# Mutations in a minibinder against a Xanthomonadales cytoplasmic protein

The target is a cytoplasmic protein from Xanthomonadales, possibly a single domain of it.

Target sequence: MTQVQTRMSRTSELSFNRQALASSQIAVCVYCLKEFQPSRITEWVDEGSGGETALCPFCDIDAVAGFNGEVDSAWVADEHRKQLEYK

Starting binder: QKKITLTFTFSNLTVVVRLKEDDGILRLELRIPRFDEETGEYTVVNKRFFFDAEDVSLDDIIDKIREQLEEEGVSPSDIEEILSSVRAAQ

This is the structural model for those sequences.
């Protein structure tokens, strides 16, 4: 491995994340809370000039974030709560 | 089972409408990517709504989409173009 990690585990936001997920060690859906290899992602939302956003291969929700090393479980739990706050 | 994804591109606006029915639940998702000129990055307005598929009509879905696009400031003509396409996809 030639890259020195910066000590931040999360590699991506929940949107516009195709490039970041392609280089991530693990993906987590913050809606259904499943963890999976980024290679399991087969569908993407095309958002024009903004880029592409992953769809969870299990629940089909656009709430996938990437991580290297340890998954930040506190961040994931907080994002999960935000996903459930819509009426 | 049923899944529909529609992307609408207008001059300065992209709207994504997704509908998926699974296990008796219909999910409506609206995504509106927006360019933030202060940061030079895209953000997205992302809205999700869940309906009991047995109890929701196409008109109910159309009304919800209209309400949300109006809330986000989408022009009436763009809204009607989107809604016409949603109806046609059903």
């Amino acid at each position: 491995m030639t890259q020195v990690q910066t000590r931040m585990s999360r590699t991506s936001e929940l949107s516009f994340n195709r490039q970041a997920l392609a280089s991530s060690q693990i993906a987590v859906c913050v809606y259904c809370l499943k963890e999976f290899q980024p290679s399991r992602i087969t569908e993407w939302v095309d958002e024009g000039s903004g880029g592409e956003t992953a769809l969870c291969p299990f629940c089909d929700i656009d709430a996938v974030a990437g991580f290297n090393g340890e998954v930040d479980s506190a961040w994931v739990a907080d994002e999960h709560r935000k996903q459930l706050e819509y009426k | 089972q049923k899944k529909i994804t529609l992307t609408f591109t207008f001059s300065n606006l992209t709207v994504v409408v997704r509908l998926k029915e699974d296990d008796g639940i219909l999910r409506l998702e609206l995504r509106i990517p927006r360019f933030d000129e202060e940061t030079g990055e895209y953000t997205v307005v992302n809205k999700r709504f869940f309906f009991d598929a047995e109890d929701v009509s196409l008109d109910d879905i159309i009304d919800k989409i209209r309400e949300q696009l109006e809330e986000e400031g989408v022009s009436p003509s763009d809204i009607e173009e989107i809604l016409s396409s949603v109806r046609a996809a059903q």

All structures, and all judgments of whether a mutation helps or harms binding, are computed rather than measured.

## Trial 1: Y42→W

Due to Y42→W, the predicted interaction is reinforced. On the binder's fourth strand, tryptophan lies against the target's F16, S49 and G50, just as tyrosine does. Its larger ring probably covers this patch more fully. The variant becomes the incumbent, the design on which further mutations are made.

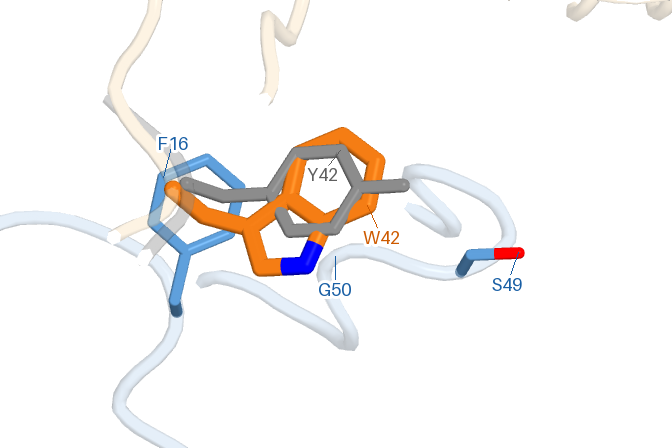
Y42→W, with the old side chain gray, the new one orange, and target F16, S49 and G50 blue. Only one of the repeated predictions is pictured each time, with dashes for its possible hydrogen bonds; some don't hold up in repeat predictions, and the text doesn't count them.

## Trial 2: T7→R

What is modeled here is T7→R, and it appears to leave binding about unchanged. On strand 1, threonine only grazes target D46, whereas arginine forms a salt bridge with it and hydrogen-bonds to its backbone. The cost of ordering a flexible side chain may cancel the gain. The incumbent stays.

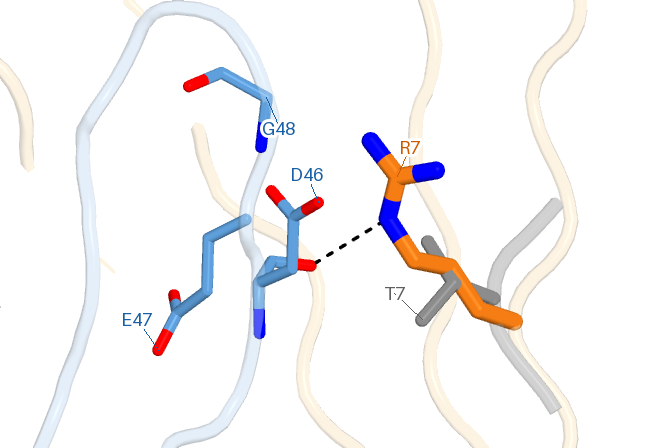
T7→R beside target D46, E47 and G48.

## Trial 3: R31→K/F50→R/S75→P

R31→K/F50→R/S75→P in the binder greatly weakens predicted binding. In the incumbent, R31 on strand 3 pairs with target E47 and D62 and hydrogen-bonds to target S15 and T53. Binder F50 only brushes target Y31, and loop residue S75 makes no lasting contact. The variant cannot be placed reliably, so the loss cannot be traced to one mutation.

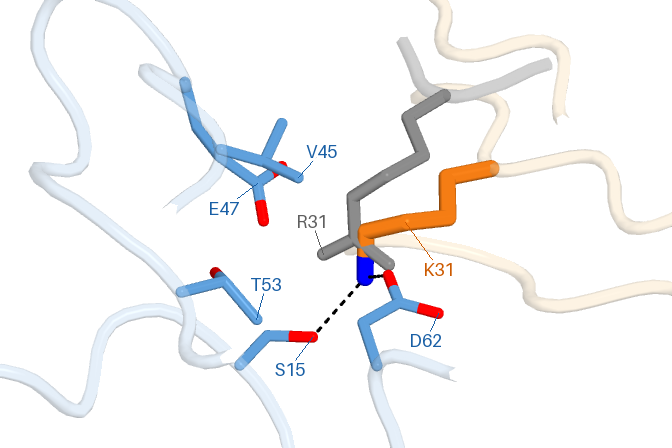
R31→K among target S15, E47, T53 and D62.

## Trial 4: V16→Y/R31→H/F49→V

For the binder in complex with the target, V16→Y/R31→H/F49→V is predicted to be a strongly affinity-reducing change. No dependable binding geometry emerges. Histidine, shorter and mostly neutral, probably cannot maintain the salt bridges of R31. Tyrosine may also crowd target V45, against which V16 rests, while F49→V shrinks the side chain next to target K87.

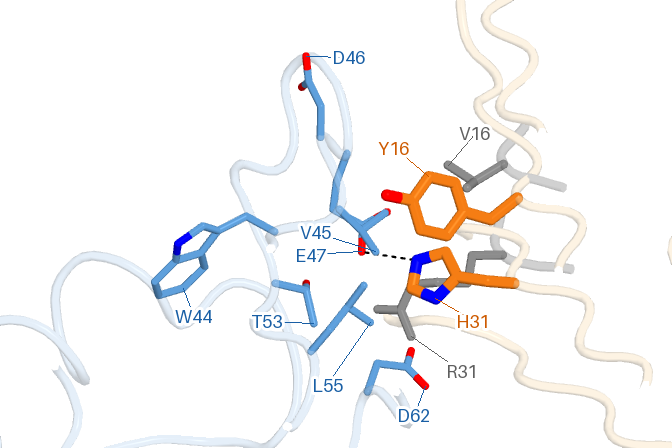
R31→H and V16→Y near target V45, E47 and D62.

## Trial 5: K3→D/R18→Q/K47→R

According to the prediction, K3→D/R18→Q/K47→R makes the binder far worse at holding the target. The incumbent's K3 pairs with target E43 and D60, and its R18 also engages that aspartate, while its K47 is peripheral. The new arrangement is uncertain, but reversing one positive charge and removing another plausibly spoils the match to this acidic patch.

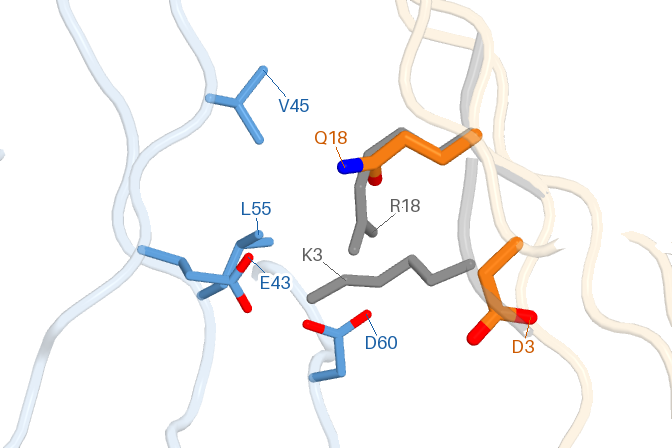
R18→Q and K3→D, overlaid on the earlier pose, near target E43, L55 and D60.

## Trial 6: K3→Y/T14→Q/R48→V

Compared with the incumbent, K3→Y/T14→Q/R48→V is judged far worse in predicted binding. On strand 4, R48 forms a salt bridge with target D62, hydrogen-bonds to target Q83 and lies against target I61 and Y86. Valine offers none of that polar chemistry. However, K3 also loses its charge, T14 is replaced beside target E47, and the complex is unresolved, so the cause may be shared.

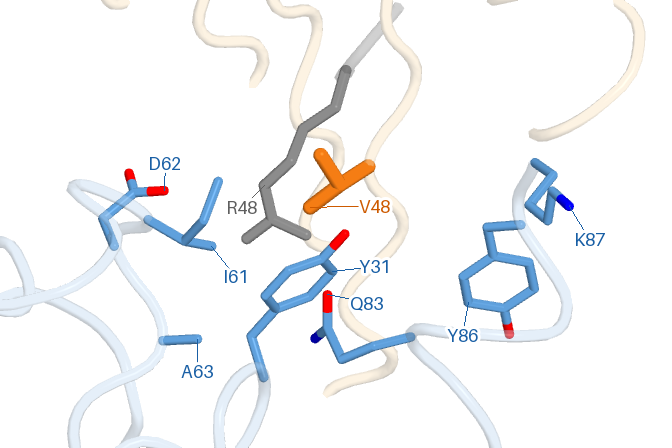
R48→V among target I61, D62, Q83 and Y86.

## Trial 7: R48→N

Due to R48→N alone, the modeled interaction is severely undermined, and the binder finds no settled position. Asparagine can hydrogen-bond, so polarity by itself seems insufficient. The site around target D62 and Q83 appears to need arginine's reach and charge.

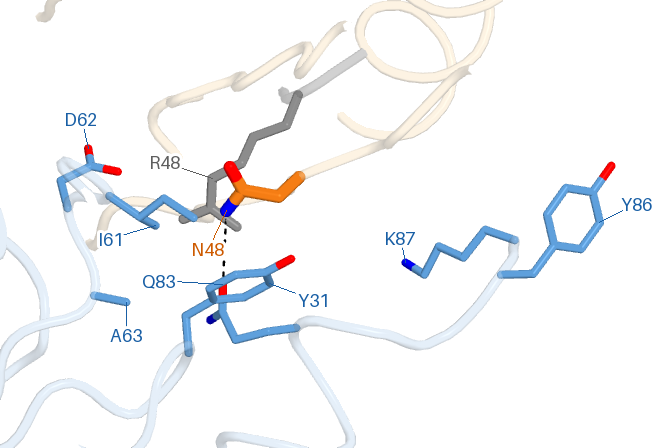
R48→N beside target I61, D62 and Q83.

## Trial 8: T14→H/K20→Y/V44→L

The modeled change is T14→H/K20→Y/V44→L, and it appears to impair binding greatly. Binder T14, K20 and V44 rest against target E47, D60 and F16, respectively. Bulkier replacements may fit poorly, and a positive charge near the aspartate disappears, but no trustworthy structure is available to test either idea.

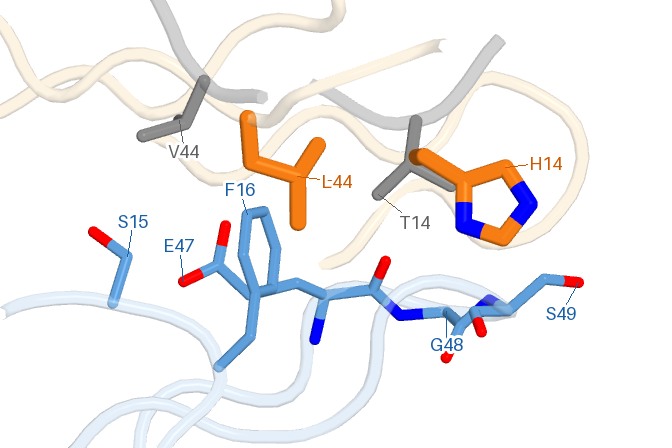
T14→H and V44→L, overlaid on the earlier pose, near target F16 and E47.

## Trial 9: T9→E/R31→K/F49→Y

T9→E/R31→K/F49→Y in the binder strengthens predicted binding. Where T9 has no regular partner, E9 reaches target G48 and hydrogen-bonds to the backbone of target S49. K31 keeps the salt bridges to target E47 and D62, although it lets go of target T53, and Y49 gives up the contact with target K87. Elsewhere, binder K20 gains a salt bridge to target D60.

No single mutation can be credited, but lysine is evidently tolerated at position 31, which casts suspicion on its companions in trial 3. All three mutations enter the incumbent.

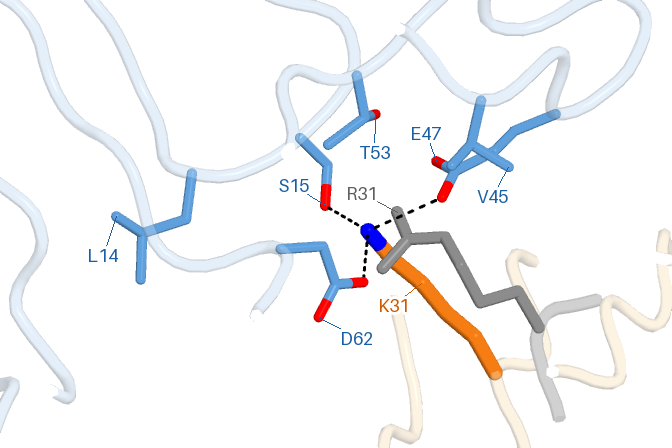
R31→K with target S15, E47, T53 and D62.

## Trial 10: R18→Y/R27→Q/E29→K

In the modeled complex, R18→Y/R27→Q/E29→K is a sharply affinity-reducing change. Replacing E29 might relieve repulsion from target D62, but the variant also removes arginines that grip the side chain and backbone of target D60. That loss may dominate, although the binder's placement is too uncertain to tell.

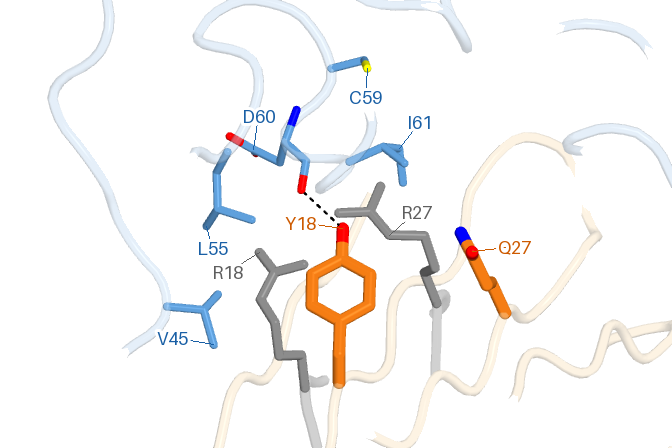
R18→Y and R27→Q around target L55, C59, D60 and I61.

## Trial 11: E9→Q/R27→E/R48→L

According to the prediction, E9→Q/R27→E/R48→L leaves the binder much worse at holding the target, with no well-defined complex. Losing R48 could suffice, as trial 7 suggests, and E27 would put a negative charge beside target D60. The effect of glutamine near target S49 cannot be separated out.

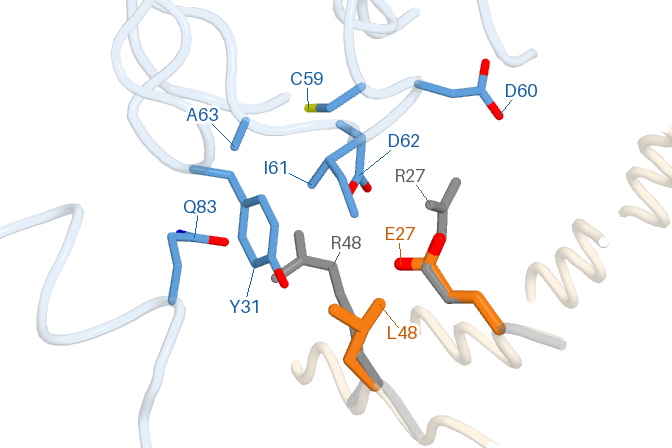
R48→L and R27→E, overlaid on the earlier pose, near target D60, D62 and Q83.

## Trial 12: K3→R

Set against the incumbent, K3→R is judged worse in computed binding. Arginine retains the salt bridges to target E43 and D60, while binder N46 loses its hydrogen bond to target D62. The larger group may shift the binder a little, but the local contacts do not explain the decline.

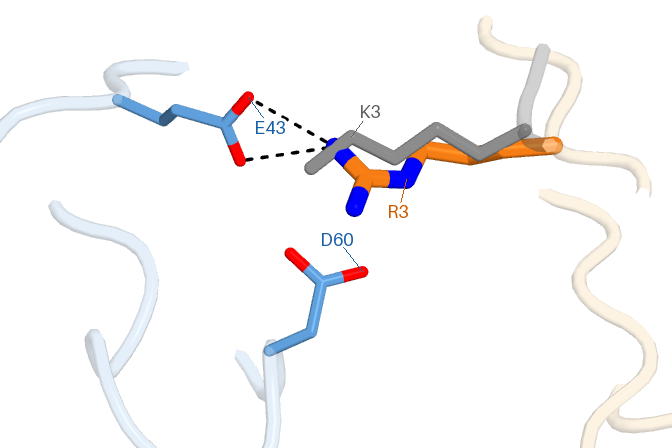
K3→R with target E43 and D60.

## Trial 13: T7→R

Due to T7→R, made now on the newer incumbent, the predicted interaction is greatly undermined. Here T7 already hydrogen-bonds to the backbone of target D46. Arginine keeps that bond and adds a salt bridge, but binder E9 loses target G48 and S49, and binder V16 moves from target E47 to V45. These shifts do not clearly account for so large a loss. A mutation that is neutral in one background can be costly in another.

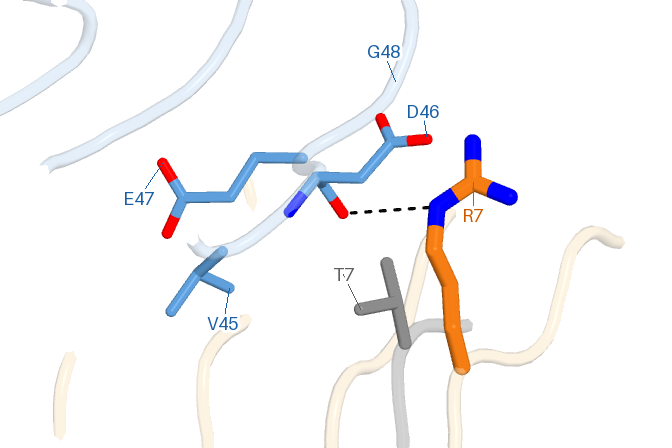
T7→R along target V45, D46, E47 and G48.

## Trial 14: T7→V/T14→E/K20→R

What is modeled is T7→V/T14→E/K20→R, and it appears to impair binding severely. Valine lacks the hydroxyl that T7 can offer the backbone of target D46, glutamate would face the like charge of target E47, and arginine may alter the pairing with target D60. Without a credible bound structure, these remain conjectures.

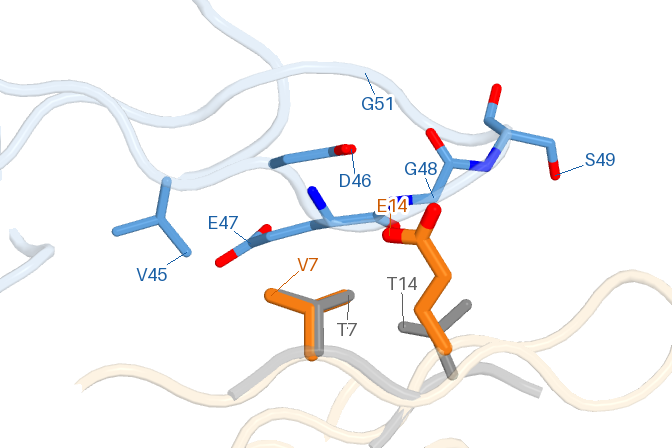
T14→E and T7→V, overlaid on the earlier pose, near target D46 and E47.

## Trial 15: T5→Q/R27→L/D60→E

T5→Q/R27→L/D60→E in the binder strengthens predicted binding. Whereas T5 hardly reaches target V45, Q5 rests against it and hydrogen-bonds to the backbone of target W44. L27 surrenders arginine's bonds to target C59 and D60 and only skims target I61. The binder's own position 60, on helix 1, has no persistent target contact before or after.

Binder E9 again loses target G48 and S49, so those contacts seem dispensable. Better anchoring of strand 1 may outweigh the losses, though no mutation is tested alone. This variant becomes the incumbent.

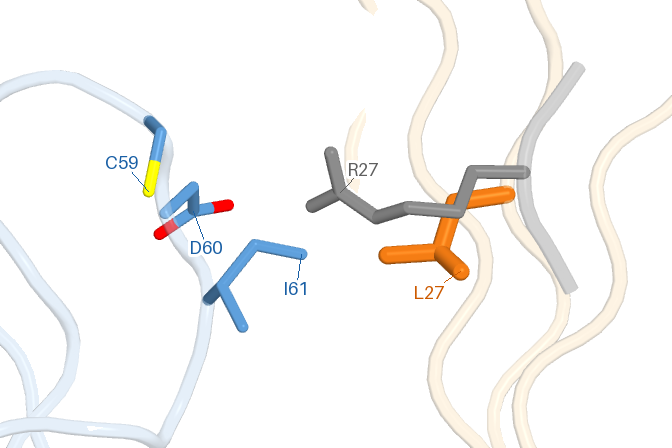
R27→L beside target C59, D60 and I61.

## Trial 16: K3→R/R48→N/I82→V

For the bound design, K3→R/R48→N/I82→V is computed to be a strongly affinity-reducing change. R3 keeps its salt bridges, but N48 fails to hold target I61, D62 or Q83, and binder N46 also releases target D62. Position 82, on helix 2, remains outside the interface. The result agrees with trials 7 and 12, and the incumbent stays.

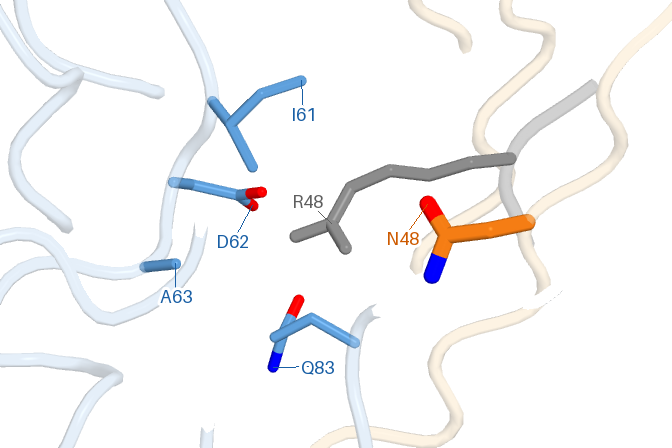
R48→N near target I61, D62, A63 and Q83.

## The resulting design

The best design carries T5→Q/T9→E/R27→L/R31→K/Y42→W/F49→Y/D60→E. It is predicted to bind far better than the starting binder, with a confidently modeled interface.

Final sequence: QKKIQLTFEFSNLTVVVRLKEDDGILLLELKIPRFDEETGEWTVVNKRYFFDAEDVSLDEIIDKIREQLEEEGVSPSDIEEILSSVRAAQ

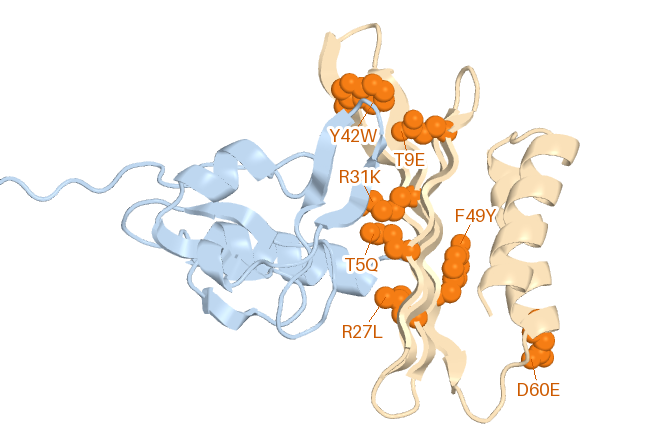
The final complex, with the target pale blue, the binder pale orange and the mutated side chains as orange spheres.

## What the target asks of a binder

The predictions favor a sheet that presents positive charges to the target's acidic E43, E47, D60 and D62. The clearest requirement is arginine at binder position 48. Lysine is preferred to arginine at position 3, and either serves at 31. Binder R18 and K20 appear useful, though neither is tested alone, while the charge at 27 can be spared.

Around these charges, the models favor tryptophan at binder position 42 against target F16. They also accommodate valines at 16 and 44, and hydrogen-bonding residues at 5 and 7 along the target backbone at W44 and D46.

The predictions argue against shortening R48 and, less decisively, against adding acids at binder positions 3, 14 or 27 or bulk at 16 and 44. Arginine at position 7 is also best avoided, since its extra salt bridge brings no predicted gain.